# Fitting a helical minibinder to a gene transfer agent protein

This site on a gene transfer agent family protein from Pseudomonadota poses a problem of mixed chemistry. Its helices display leucines, alanines and glycines alongside charged side chains, so a binder must cover an oily surface without stranding polar groups away from water.

Target sequence: MTPSQTIIHEATRTFAVTDTKGRSLLLRRLTALDTLRLFKAAGPELAQNEAWLGMAGLAFSVVEISGVPIPAPKSEAQIEGIIERLGDEGLAAIASALKPNEADPTAGSDVGNSLGTPS

Starting minibinder, 79 residues: NEEMELLASMTKFFRRWSKRFAAREKITVKADKKTDKKDTEKTTRLKLMKDLFAGFHAFYRIQANFLNDELERLKKAAQ

Predicted starting complex, target first:
Amino acid sequence: MTPSQTIIHEATRTFAVTDTKGRSLLLRRLTALDTLRLFKAAGPELAQNEAWLGMAGLAFSVVEISGVPIPAPKSEAQIEGIIERLGDEGLAAIASALKPNEADPTAGSDVGNSLGTPS
Amino acid sequence: NEEMELLASMTKFFRRWSKRFAAREKITVKADKKTDKKDTEKTTRLKLMKDLFAGFHAFYRIQANFLNDELERLKKAAQ
């Protein structure tokens, strides 16, 4: 095991889930840059639709469906194509895989009005 | 400075949307509890909606944390 091979593997870390149709979905974690690219691909109208953008974010995480590579989408049409291939079952499986940190209930207290400072 | 303003704005939107989807998940759970268990089509749909809203909540919360961490790094670098 060489250090450069280990570093490359960890930097491109992926993980797999299986949806209820039995499809293997290979997923990746999105960086801040990936999030900006998602906004660009969605366009100014759809990027304000929090439900559409949420589904788009799940789709943007997909690297492979059943071993078939999925290129990163560059437009809303390409994003919607991936969403349609995933369907409800694929999207739900991805959504379930993102729930590793439900044990952080204090996130809301840092935005609380106890400080009395508007932004 | 424009990068920091963009990161701050995106963080704020994503935290707001995360809270909205957490609330939508709770509403979906309540609707599922009120649904007759024999109505399997409706209960199946409500469970899918619950999973999607929980996933959207987690997605926006995770990305907001990443964006905020980057914002804090930029603030310290500007000191």

All structures and outcomes here are computed predictions, untested by experiment. Each design is compared with the baseline, the best binder so far. Residues belong to the binder unless identified as the target's.

## Aromatic and basic side chains

How does Tyr60→Trp, in helix 2, affect binding?

Result: It is predicted to impair binding. Tyr60 lies against target Leu53 and Gly54 and hydrogen-bonds to the backbone of target Glu50 and Gly54. The variant has no reliable pose, but tryptophan probably cannot reproduce the bonding geometry of tyrosine's hydroxyl.

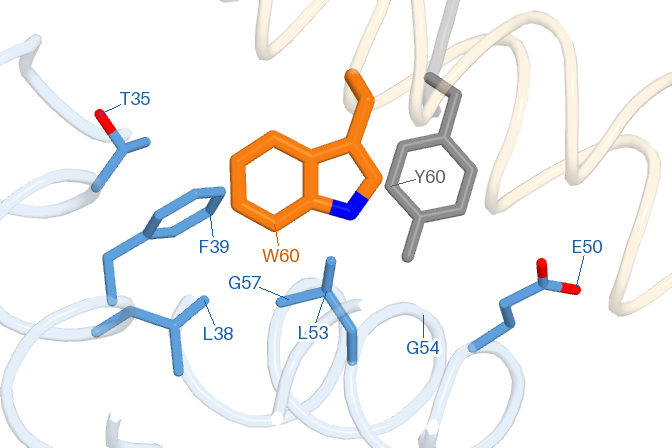
Tyr60→Trp near target Glu50, Leu53 and Gly54, with the old side chain gray, the new one orange and target residues blue. Here and below, any dashes link polar atoms that lie close in one sampled model; the description keeps to bonds found in a majority of the models.

What follows from adding a hydroxyl in helix 1 with Phe14→Tyr?

Result: A large drop in affinity is expected. Phe14 rests on target Thr35, whereas the tyrosine design cannot be placed with confidence. The hydroxyl may be costly to bury.

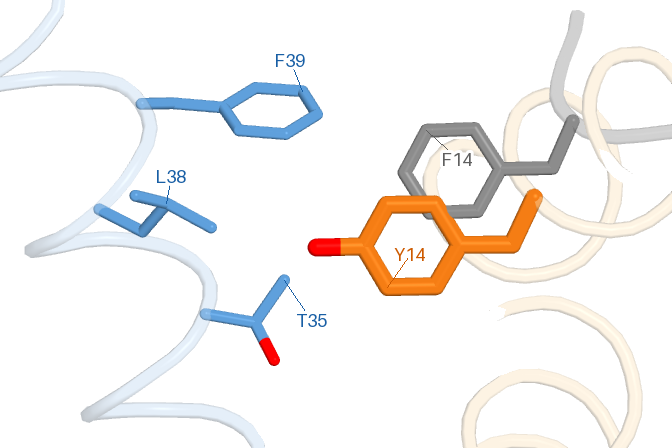
Phe14→Tyr beside target Thr35, Leu38 and Phe39.

How does Arg20→His, in helix 1, fare?

Result: The swap is expected to reduce affinity. Arg20 forms a salt bridge with target Glu50. The new pose is uncertain, though histidine, shorter and mostly neutral, seems unlikely to sustain that pairing.

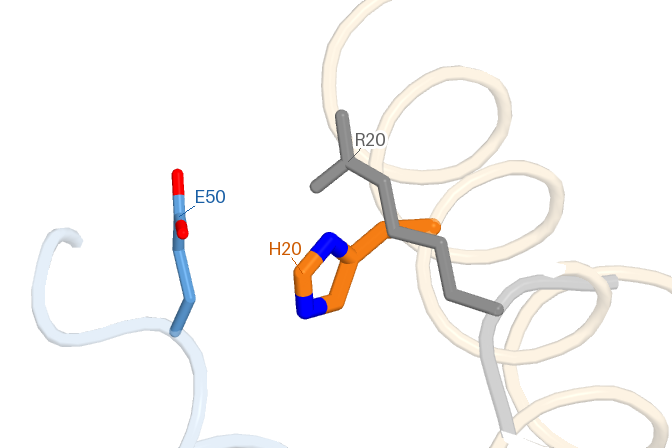
Arg20→His with target Glu50.

One turn along, what does Arg24→Gly do?

Result: Predicted binding is severely impaired, and no dependable pose emerges. Arg24 also pairs with target Glu50. Glycine removes that positive charge and may loosen the helix.

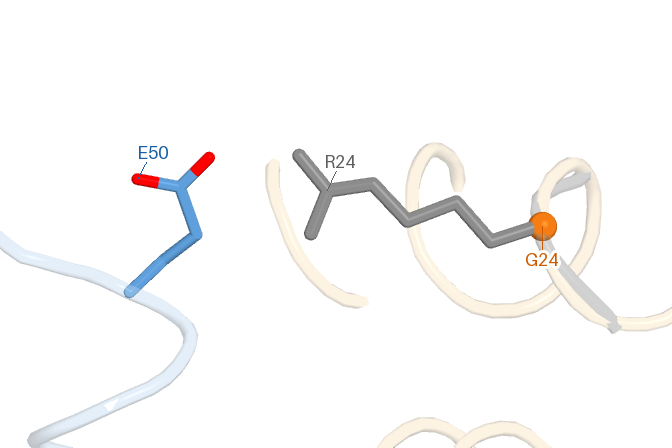
Arg24→Gly overlaid on the baseline pose near target Glu50.

What happens in helix 2 with Tyr60→Leu?

Result: This design is expected to lose much affinity, and its placement is unresolved. Leucine is hydrophobic, but its side chain cannot hydrogen-bond to the target backbone. Together with tryptophan, it suggests that tyrosine's shape and hydroxyl matter.

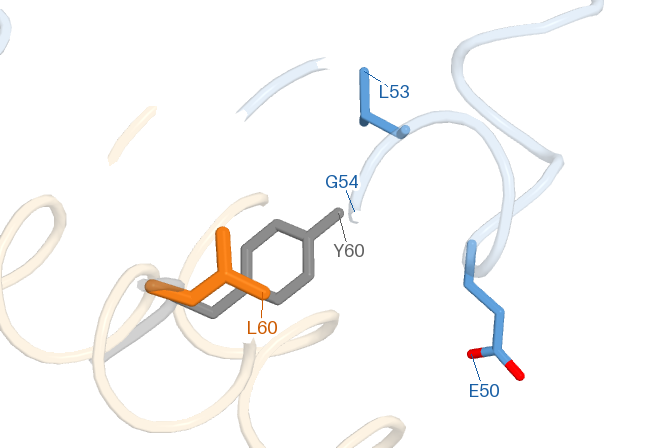
Tyr60→Leu beside target Glu50, Leu53 and Gly54.

How does helix 1 respond to Lys19→Phe?

Result: The swap is predicted to impair binding greatly. Lys19 has no lasting target partner and the variant lacks a trustworthy pose, so contacts do not explain the loss.

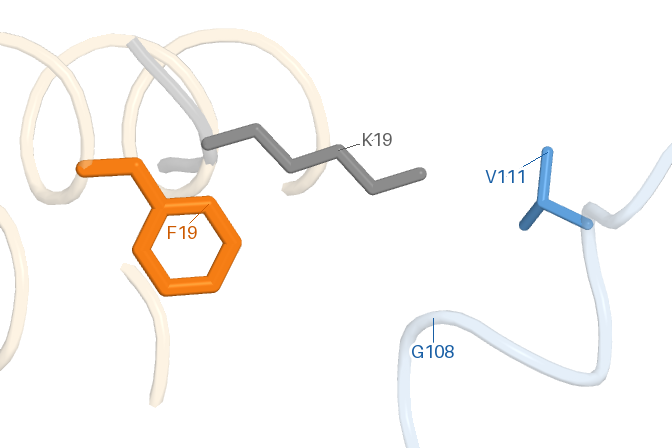
Lys19→Phe overlaid on the baseline pose, with target Gly108 and Val111.

What is the effect of enlarging a helix 2 ring with Phe59→Trp?

Result: Expected affinity falls sharply. Phe59 nestles among target Leu30, Gly57 and Leu98. Tryptophan may be too bulky for that space, although its position cannot be established.

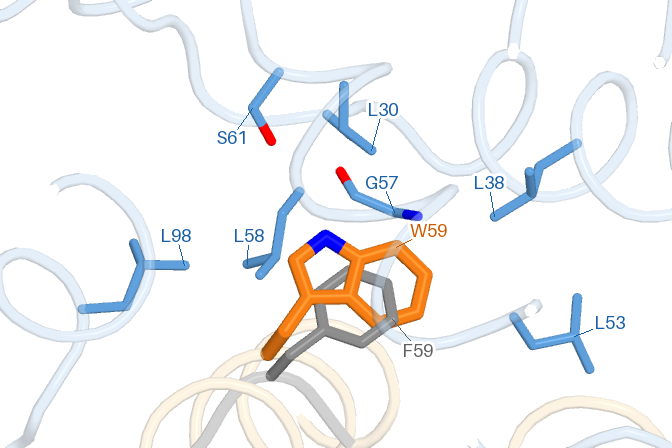
Phe59→Trp among target Leu30, Leu38, Gly57 and Leu98.

What about Phe21→His in helix 1?

Result: Weaker binding is predicted. Phe21 covers target Glu50 and Ala51. The new arrangement is uncertain, but a smaller, more polar ring plausibly covers them less well.

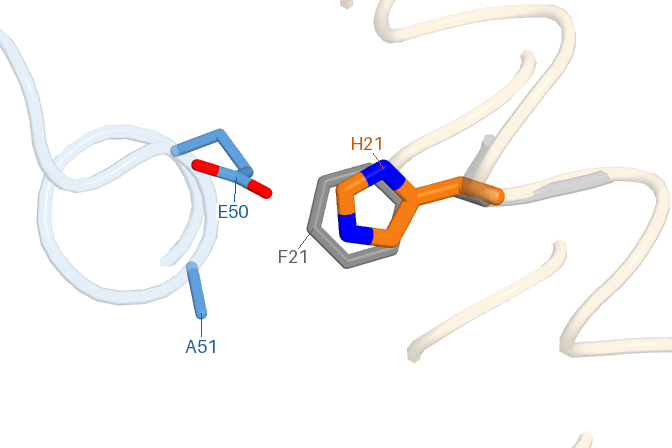
Phe21→His overlaid on the baseline pose beside target Glu50 and Ala51.

What does reversing a charge with Lys19→Glu do?

Result: It is expected to reduce affinity. With no steady contact before and no reliable pose after, the cause is unclear. Both swaps here remove a positive charge, which might matter indirectly.

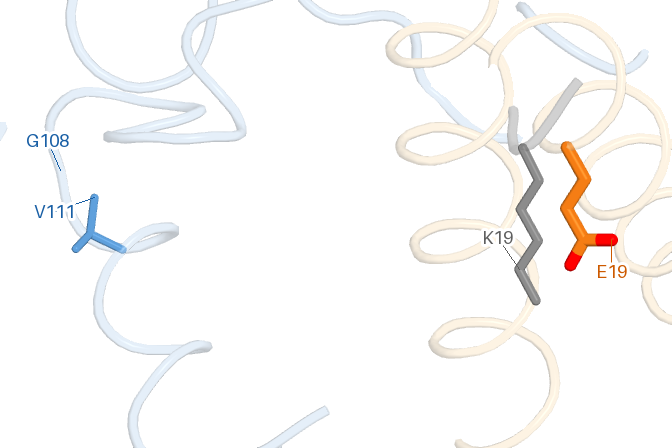
Lys19→Glu with target Gly108 and Val111.

## The margins of the contact surface

How does Phe13→Arg, in helix 1, compare with the baseline?

Result: It is predicted to improve binding and becomes the baseline. Phe13 has no consistent target contact, while arginine grazes target Phe39, Ala47 and Gln48. Elsewhere, Gln63 and Phe66 settle against target Leu30. A flexible, charged side chain may suit this margin better than an oily ring.

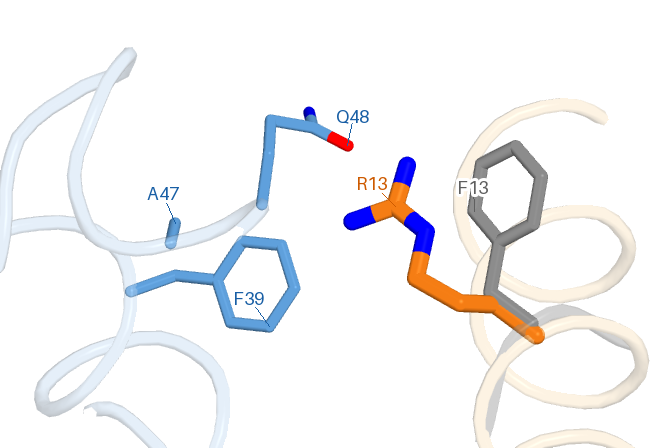
Phe13→Arg near target Phe39, Ala47 and Gln48, with the old binder laid onto the new pose.

With Arg13 in place, what comes of Ala54→Gly in helix 2?

Result: The swap is expected to enhance affinity greatly and is carried forward. Alanine presses against target Lys99, which glycine only brushes. Glu25 gains a salt bridge to that lysine, and Leu52 meets target Met55. Removing the methyl may give the lysine room to pair and let the helix sit closer.

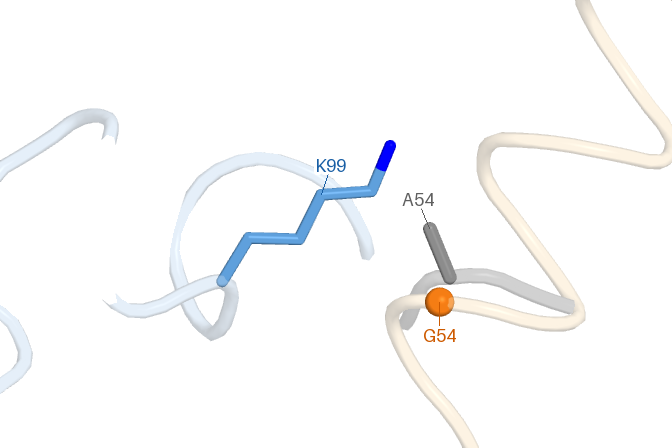
Ala54→Gly beside target Lys99.

## Packing and backbone along the helices

How does Leu48→Ser, in helix 2, affect this baseline?

Result: Binding is predicted to suffer badly. Leu48 leans on target Asp88, but serine finds no stable partner, and Leu52 loses target Met55 and Leu91. Contacts gained by Leu6 with target Leu36 and by Phe59 with target Leu98 apparently cannot compensate.

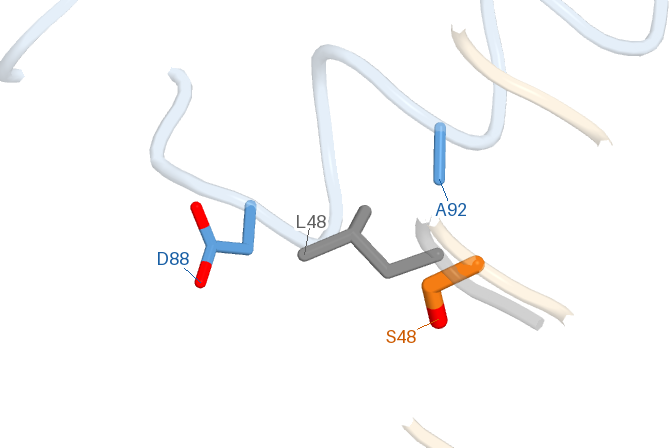
Leu48→Ser near target Asp88 and Ala92.

What does Arg24→Pro do in helix 1?

Result: It is expected to reduce affinity steeply. Proline makes no steady contact, so this position's salt bridge to target Glu50 disappears. Glu25 also loses target Lys99 and Leu52 loses target Met55, although Arg20 and Phe56 gain some packing. Like glycine, proline probably costs helix stability as well as charge.

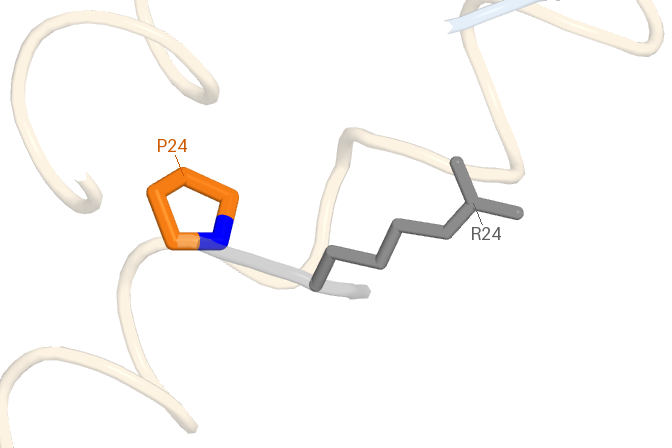
Arg24→Pro, with the old binder laid onto the new pose and no target residue close enough to draw.

How does Asp51→Pro fare in helix 2?

Result: A major loss of binding is predicted. Both residues touch target Ala92, but only aspartate pairs with target Lys99. Leu52 parts from target Met55 and Gln63 stops packing against target Leu30, perhaps because proline, lacking a backbone NH, distorts the helix. Leu7 does gain contact with target Leu36.

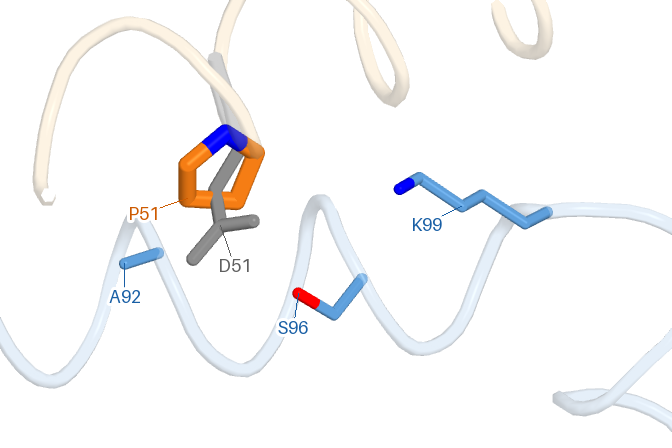
Asp51→Pro with target Ala92, Ser96 and Lys99.

What does Phe14→Tyr do alongside Arg13 and Gly54?

Result: Again it is predicted to impair binding severely. Either ring contacts target Thr35 and Leu53, but Tyr60 now loses its hold on that leucine. The added hydroxyl may disturb neighbouring packing.

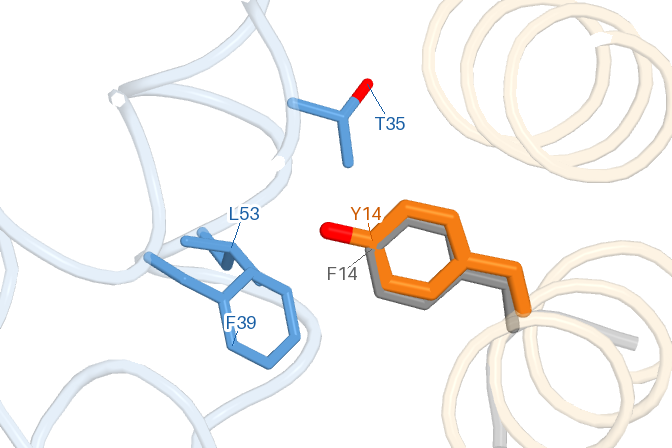
Phe14→Tyr among target Thr35, Phe39 and Leu53.

What follows from moving a side-chain branch with Leu48→Ile?

Result: Lower affinity is expected. Isoleucine only skims target Asp88, where leucine packs, and Leu52 loses target Met55. The penalty is smaller than serine's, suggesting that both hydrophobic bulk and leucine's shape count.

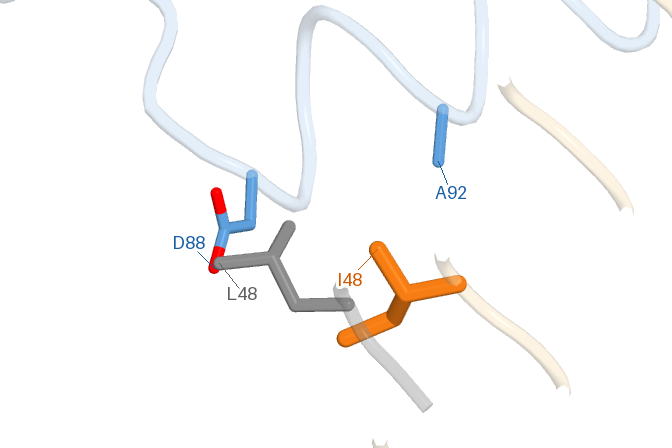
Leu48→Ile near target Asp88 and Ala92.

What is the effect of Trp17→Ile in helix 1?

Result: The swap is expected to reduce affinity greatly. Tryptophan spans target Gln48 and Glu50, while isoleucine reaches only the glutamate. Phe14 loses target Leu53 and Gln63 loses packing with target Leu30, though Phe66 gains target Thr31. The broad ring probably helps seat the helix.

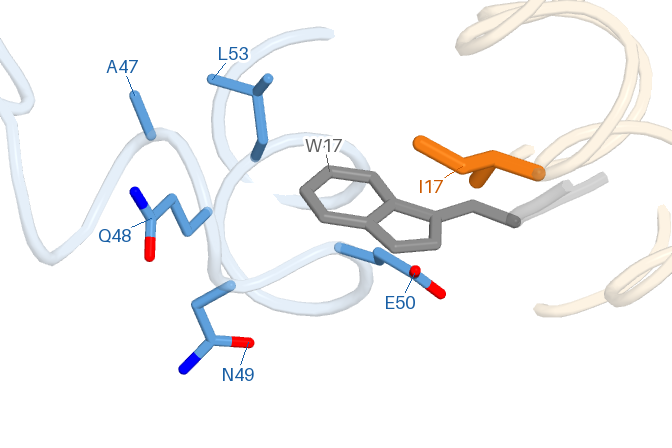
Trp17→Ile beside target Gln48, Glu50 and Leu53.

How does Phe66→Val, in helix 2, compare?

Result: Improved binding is predicted, and the swap is kept. Phenylalanine lies against target Leu30, whereas valine meets target Thr31 and Ala32. Phe59 gains target Leu98, while Gln63 gives up packing against target Leu30. The compact side chain may fit better where the target's loop enters a helix.

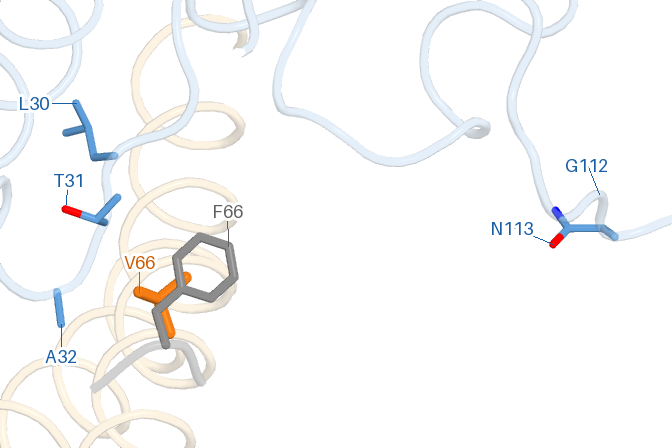
Phe66→Val near target Leu30, Thr31 and Ala32.

## The whole interface

The best design carries Phe13→Arg + Ala54→Gly + Phe66→Val and is predicted to bind far better than the start, with a confidently modelled interface.

Final sequence: NEEMELLASMTKRFRRWSKRFAAREKITVKADKKTDKKDTEKTTRLKLMKDLFGGFHAFYRIQANVLNDELERLKKAAQ

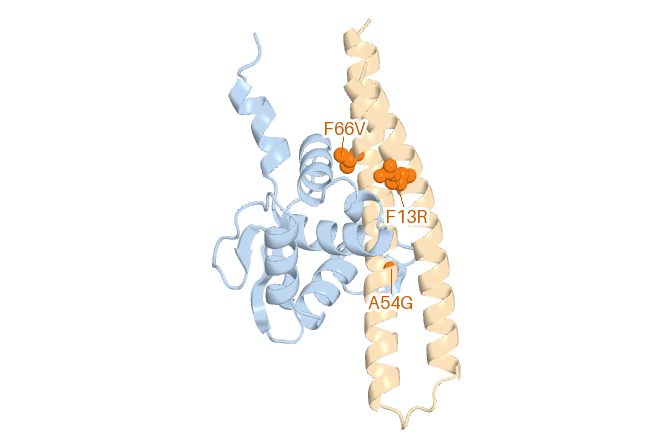
The final complex, with the target pale blue, the binder pale orange and the changed side chains as orange spheres.

The predictions favor a closely fitted aromatic centre. Phe14 and Trp17 cover target Leu53, Phe21 covers target Ala51, and Phe56 and Phe59 lie over target Gly54 and Gly57, respectively. Tyr60 and Gln63 add hydrogen bonds to the target backbone. Aliphatic side chains extend this surface: Leu6, Leu7 and Met10 on target Leu36, Leu48 on target Asp88, Leu52 on target Met55 and Leu91, and Leu67 on target Ala32.

Around that centre, they favor complementary charges, with Arg20 and Arg24 facing target Glu50 and Glu25 facing target Lys99. Arginine is preferred to phenylalanine at position 13, and the smaller glycine and valine are preferred at 54 and 66. The predictions argue against adding a hydroxyl at 14, enlarging Phe59, shrinking Trp17 or Phe21, replacing Tyr60 or Leu48, removing the positive charge at 19, 20 or 24, and placing proline at 24 or 51.